Side-chain substitutions in a minibinder against a NusG-like domain

A phenylalanine projects from a helix of the target, a NusG-like N-terminal domain-containing protein from Planctomycetota. Its ring offers a nonpolar surface for a partner to enclose, in a site that also contains methionines, leucines and several charged side chains. The binder considered here is a helical protein of 75 residues. All structures are computed, and every statement about binding rests on a prediction of interface quality, with nothing measured.

Target sequence: MLPSGCKSVGDLQGKWWVAHTKPRCEKTLAFDLLTNSVGYYLPMCRKDYVSGGRKRSSLIPAFPSYVFVCGDEADRLRALESGQIVRPIPVANQAEFVEELRSIETALLVRPSLDVYPFAVVGKRCRVRSGPLIGIEGRVIRRDNRQILVLAVTLLGSGVALEIDPALLEPVSE

Starting binder sequence: QMSLEELEKIFIKFFKEFKSARSSMSEDEYKKLMKEYKDIMKQFAEENPGDEDVKFLIEFFADLLDDMYEEYKER

This is the structural model for those sequences.
């Protein structure tokens, strides 16, 4: 979820930081930021389920209790005034953080029903070299005889996961 | 057909109205307002069949309204 007029997290101007929100306040904070013209990204996964014998879906934050915020100091102060942020978390490596978010953004545009991956991410760092997911980076793990690419935000130690054909991957130096 | 930008402006208006109303509205009035906005969103979805961006935003906003109602009940 991005502000209108933004096609990518790379279109946002300013310094990135992470808002740790109260539980279930991610969407409310994102709309407060939108109404105050503060840059943000709230990655959402679609979760399908069955209720009352019907197929239904809902949108869940890929990173529960976190919203990614981008702007200047005035924007940061404005965001904090919402009263929905428990803790602002600084981002030391801005370039790495933006690349992590771009990978997640690309993956969710192609596969909106990705699994939330709430575990510490291990495995070899790889990049997708071809196909609709070209250029995304993550760590490859094996799970149930399947190759899983995990797209994490290193600062948070969690991410999203997708099954990937290992032929599409190339290693990336650490 | 309405653009994604116009849809976002409608959601912003609804968000501001719900924020303003939750401190002064009865629960029945709040639920009626939520239903009216959900009905408008349903009509908008019917006018834009198969548009995944519209579907995403409508689902997002519906979840937001439910979250705001839960916060209202807890105050």

In the starting model, the binder's first and third helices meet around this phenylalanine, target F31. The first helix also reaches target S4, D32, L34 and T35, while the third extends toward target R24, K27, M44, R46 and L59. Each step alters the working design, meaning the best one so far, and is judged against it. Substitutions always refer to the binder.

The first step, M41L, replaces a methionine in the second helix that has no persistent contact with the target. Predicted affinity is essentially unchanged, and the working design stays as it is. The variant cannot be placed reliably on the target, although a neutral result is unsurprising for a conservative exchange away from the interface.

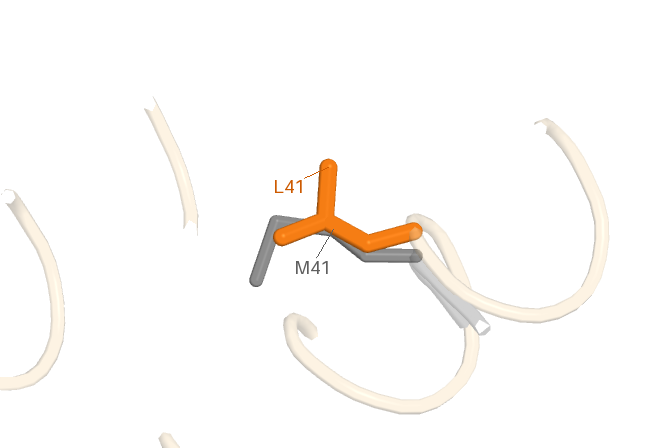
M41L, with no target residue near enough to draw; close-ups show the old side chain in gray, the new one in orange and target residues in blue. In every panel, a dashed line is a polar contact in that particular model; the description keeps to bonds found in a majority of the models.

The next step combines E8H and L64H. Binder E8, in the first helix, hydrogen bonds to target S4 and lies against L34; binder L64, in the third, rests on target T28 and F31. The pair brings a predicted loss and is discarded. No dependable model of the complex emerges. Histidine may be too polar beside F31, or unable to reproduce the glutamate's hydrogen bond, but the two effects cannot be separated.

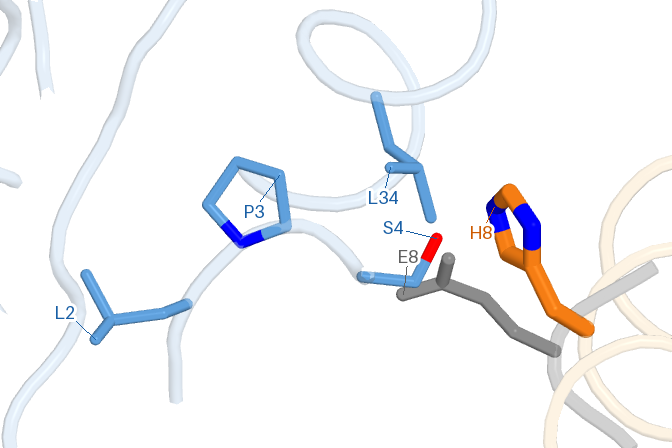
E8H, laid onto the earlier design's pose, with target L2, P3, S4 and L34.

F15L and E59Y are then made together. Binder F15 covers target T28, F31, D32 and T35, and binder E59 forms a salt bridge with target R46 while touching target L59. This combination is expected to reduce affinity and is not kept. Its binding geometry is uncertain. Leucine may cover the target helix less fully, or tyrosine may be too bulky beside the target strands.

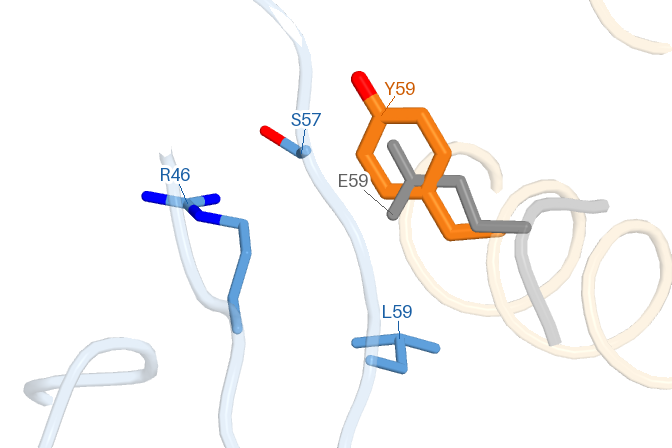
E59Y with target R46, S57 and L59.

F11L changes a first-helix phenylalanine whose ring lies against target F31. The result is a large predicted gain, and the variant becomes the working design. L11 still touches F31, binder L57 now joins it there, and binder L4 reaches target S4. Binder K55 also no longer sits close to the like charge of target R46. The smaller side chain probably lets both helices settle more closely around F31, so an aromatic target residue need not be best served by another ring.

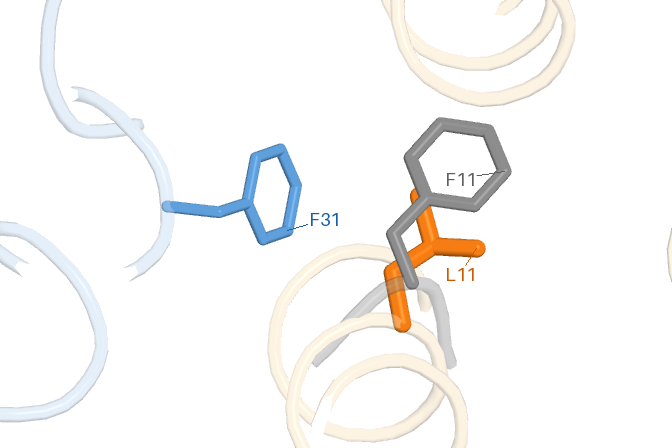
F11L with target F31.

E59Q removes the charge from the glutamate that pairs with target R46 and touches target L59. The prediction shows no appreciable change, so glutamate remains. Q59 keeps the contact with L59 but loses the salt bridge, and the one between binder D67 and target R24 also disappears. These ion pairs seem to contribute little net benefit here, as is common where water competes for charged groups.

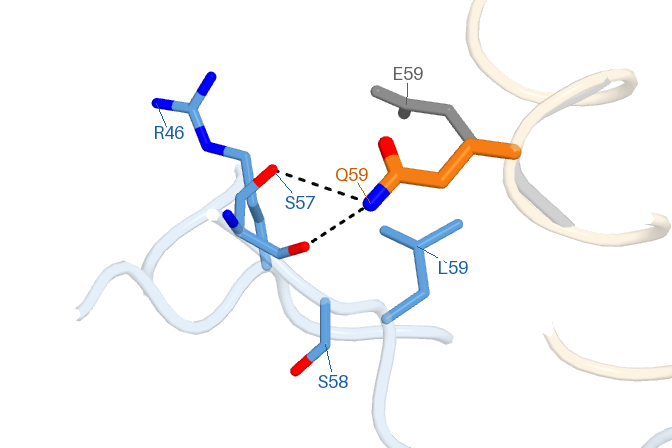
E59Q with target R46, S57, S58 and L59.

E59L puts a purely nonpolar side chain in place of that same partner of R46. Expected affinity stays about level, and the substitution is not adopted. The leucine lies along target S57, S58 and L59, and binder F60 gains contact with target L59. The added packing may offset the missing salt bridge, or neither may matter much.

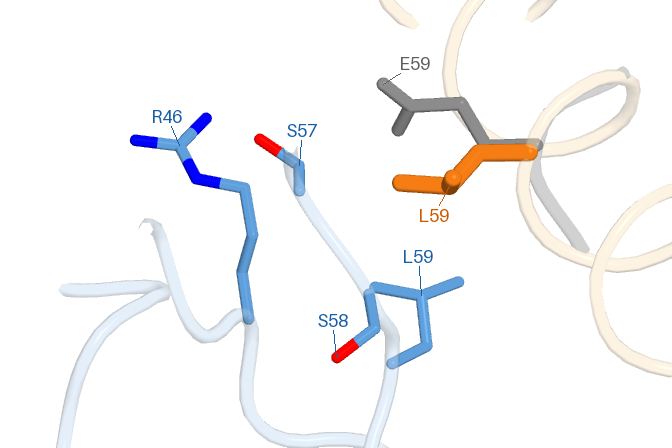
E59L with target R46, S57, S58 and L59.

K16Y replaces a first-helix lysine that only grazes target T35. A large predicted loss follows, and lysine is retained. The variant has no reliable placement, and so slight an original contact does not explain the size of the effect.

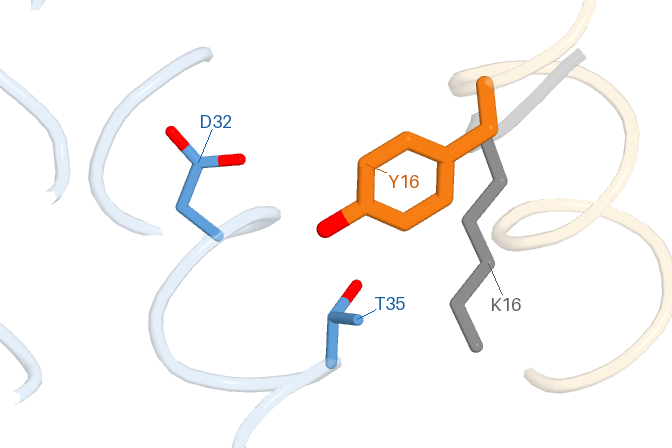
K16Y with target D32 and T35.

Another step combines E8K, L57V and F60Y. Binder E8 hydrogen bonds to the side chain and backbone of target S4, and L57 touches target M1 and F31. Binder F60 sits among target M1, K27, F31, L42 and M44. Together the substitutions are expected to reduce affinity sharply, and they are dropped. Without a trustworthy model, the cause remains open: lysine cannot accept the glutamate's hydrogen bonds, valine has less reach, and tyrosine brings a hydroxyl into largely nonpolar surroundings.

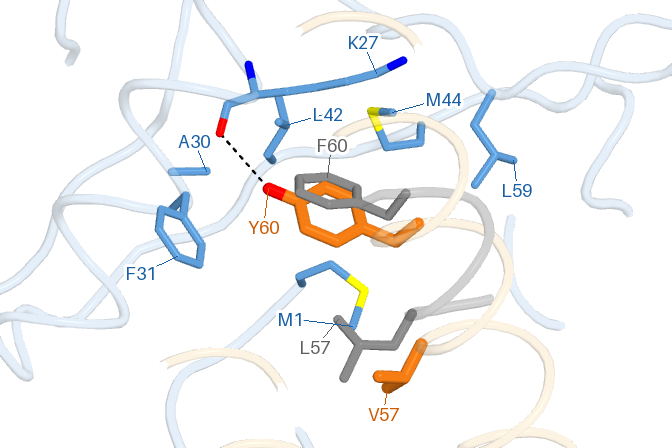
F60Y and L57V with target M1, K27, A30, F31, L42, M44 and L59.

F60W, made alone, enlarges the ring that occupies the pocket between target M1, K27, F31, L42 and M44. The predicted loss is large, and phenylalanine stays. Although the new complex is not modelled with confidence, a reasonable inference is that the pocket fits a phenyl ring and has little room for more.

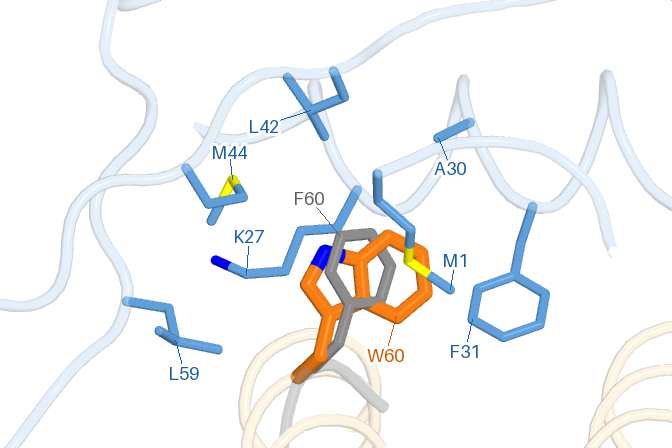
F60W with target M1, K27, A30, F31, L42, M44 and L59.

L4M, F56W and F61Y follow as a group. Binder L4 touches target S4, F56 rests on target M1, M44 and L59, and F61 lies against target F31. The group produces a large predicted loss and is set aside. No clear binding mode is found. Extra bulk at 56 or a hydroxyl at 61 could disturb the nonpolar packing, but none of the substitutions is tested alone.

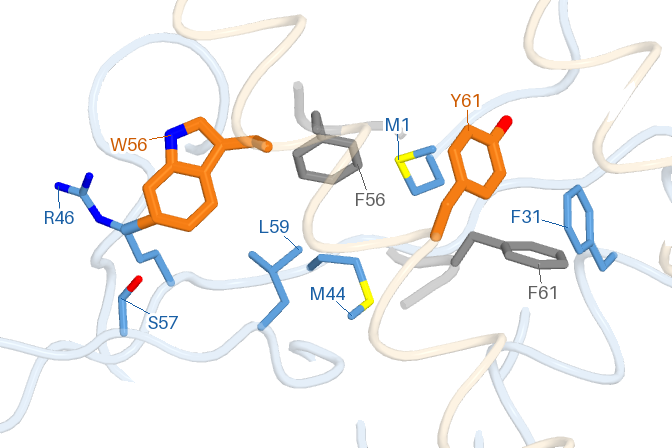
F56W and F61Y with target M1, F31, M44, R46, S57 and L59.

D63Y exchanges a third-helix aspartate that lies against target K27. It is expected to reduce affinity greatly and is not carried forward. The variant's position on the target is unresolved. Tyrosine removes a negative charge beside the lysine and adds a bulky ring, either of which could be responsible.

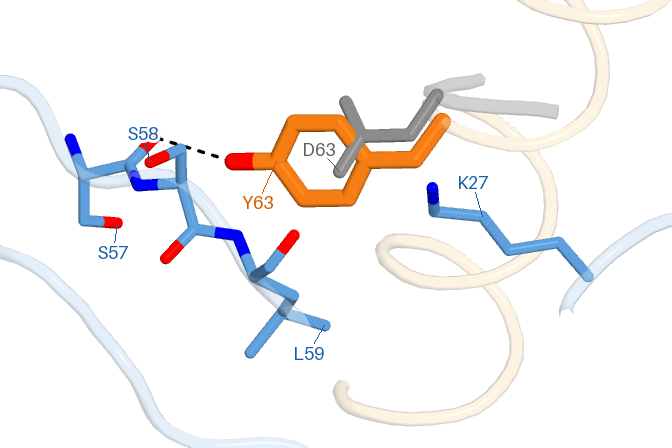
D63Y with target K27, S57, S58 and L59.

E59Q is next paired with D63E, altering both the glutamate that bridges to target R46 and the aspartate beside target K27. This step gives a predicted gain, and both substitutions enter the working design. E63 forms a salt bridge with K27, touches target S58 and L59, and hydrogen bonds to the backbone of L59. Q59 hydrogen bonds to the side chain and backbone of target S57. Because E59Q alone is neutral, the benefit probably depends on D63E, whose extra methylene extends the reach of the carboxylate. Whether it also needs the glutamine is untested.

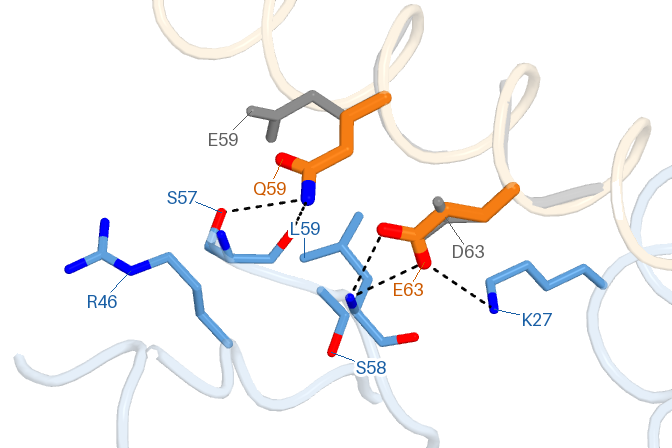
D63E and E59Q with target K27, R46, S57, S58 and L59.

L7I, I40E and V54I make a change in each of the three helices, all at positions without lasting target contact. The set is expected to enhance affinity and is adopted. The new residues also stay clear of the target, but binder K16 now rests on target T35 and binder D67 gains a salt bridge with target K27. A small adjustment of the helical bundle may be the cause, though no individual substitution can be credited.

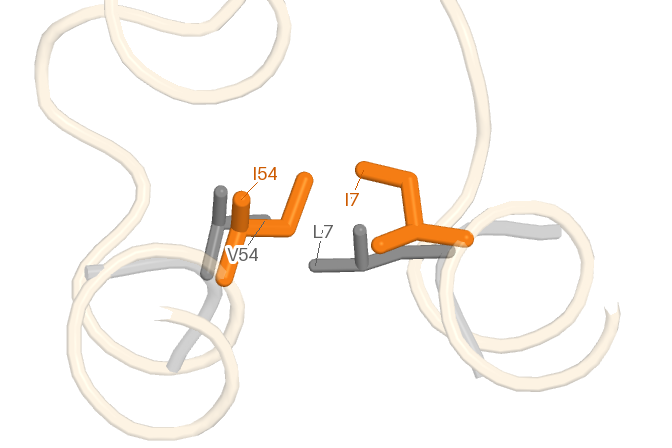
L7I and V54I, with no target residue near enough to draw.

F15I replaces the ring that now spans target T28, F31 and D32. It leads to a predicted loss, so F15 is kept. Isoleucine touches only F31. Binder I12 shifts from target T35 toward F31, while binder L11 and L57 lose contact with F31. The broad ring appears to cover the target helix and help position its neighbours, which would also fit the earlier result involving F15L.

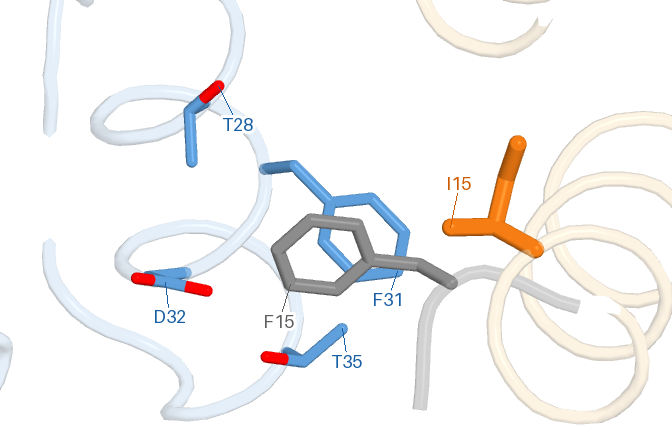
F15I with target T28, F31, D32 and T35.

L4F and D67K alter the leucine against target S4 and the aspartate that forms salt bridges with target R24 and K27. The outcome is a large predicted loss, and neither is retained. F4 still touches S4, whereas K67 lies against R24 with both salt bridges gone; binder K16 also leaves target T35. Placing a positive charge beside basic residues is the likelier cause, although L4F may contribute.

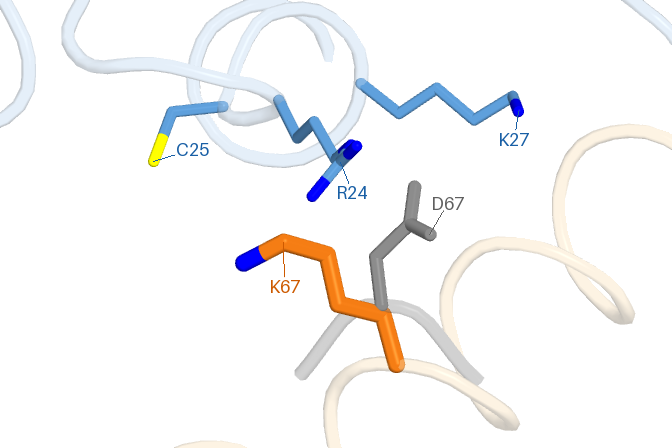
D67K with target R24, C25 and K27.

The best design overall carries L7I, F11L, I40E, V54I, E59Q and D63E. Its interface is modelled with confidence and represents a large predicted gain over the start.

Final binder sequence: QMSLEEIEKILIKFFKEFKSARSSMSEDEYKKLMKEYKDEMKQFAEENPGDEDIKFLIQFFAELLDDMYEEYKER

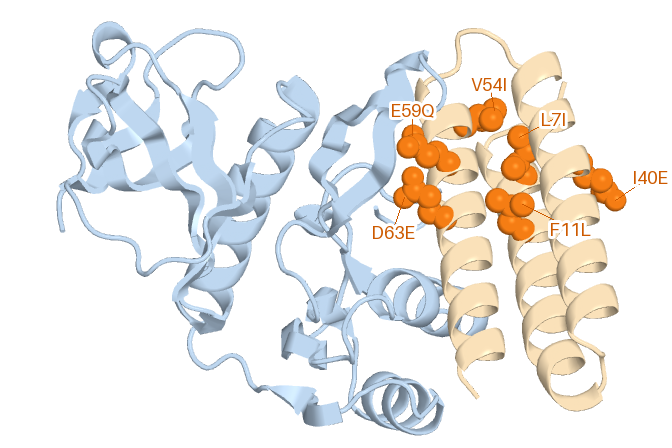
The final complex, with the target in pale blue, the binder in pale orange and side chains that differ from the start as orange spheres.

The predictions favor a closely fitted nonpolar core around target F31, made from binder L11, F15, L57, F60, F61 and L64, with F56 against target M1, M44 and L59. Size matters position by position: leucine is preferred at 11, but phenylalanine at 15 and at 60. At the rim, the favored design has glutamate at 63 reaching target K27 and the L59 backbone, aspartate at 67 facing target R24 and K27, and glutamate at 8 bonding to target S4. Position 59 tolerates glutamate, glutamine or leucine, with glutamine accompanying E63 in the best design. The predictions argue against tryptophan at 60, isoleucine at 15 and tyrosine at 16 or 63. Less certainly, because these changes are only tried in combination, they also discourage polar groups in the core and a positive charge at 67.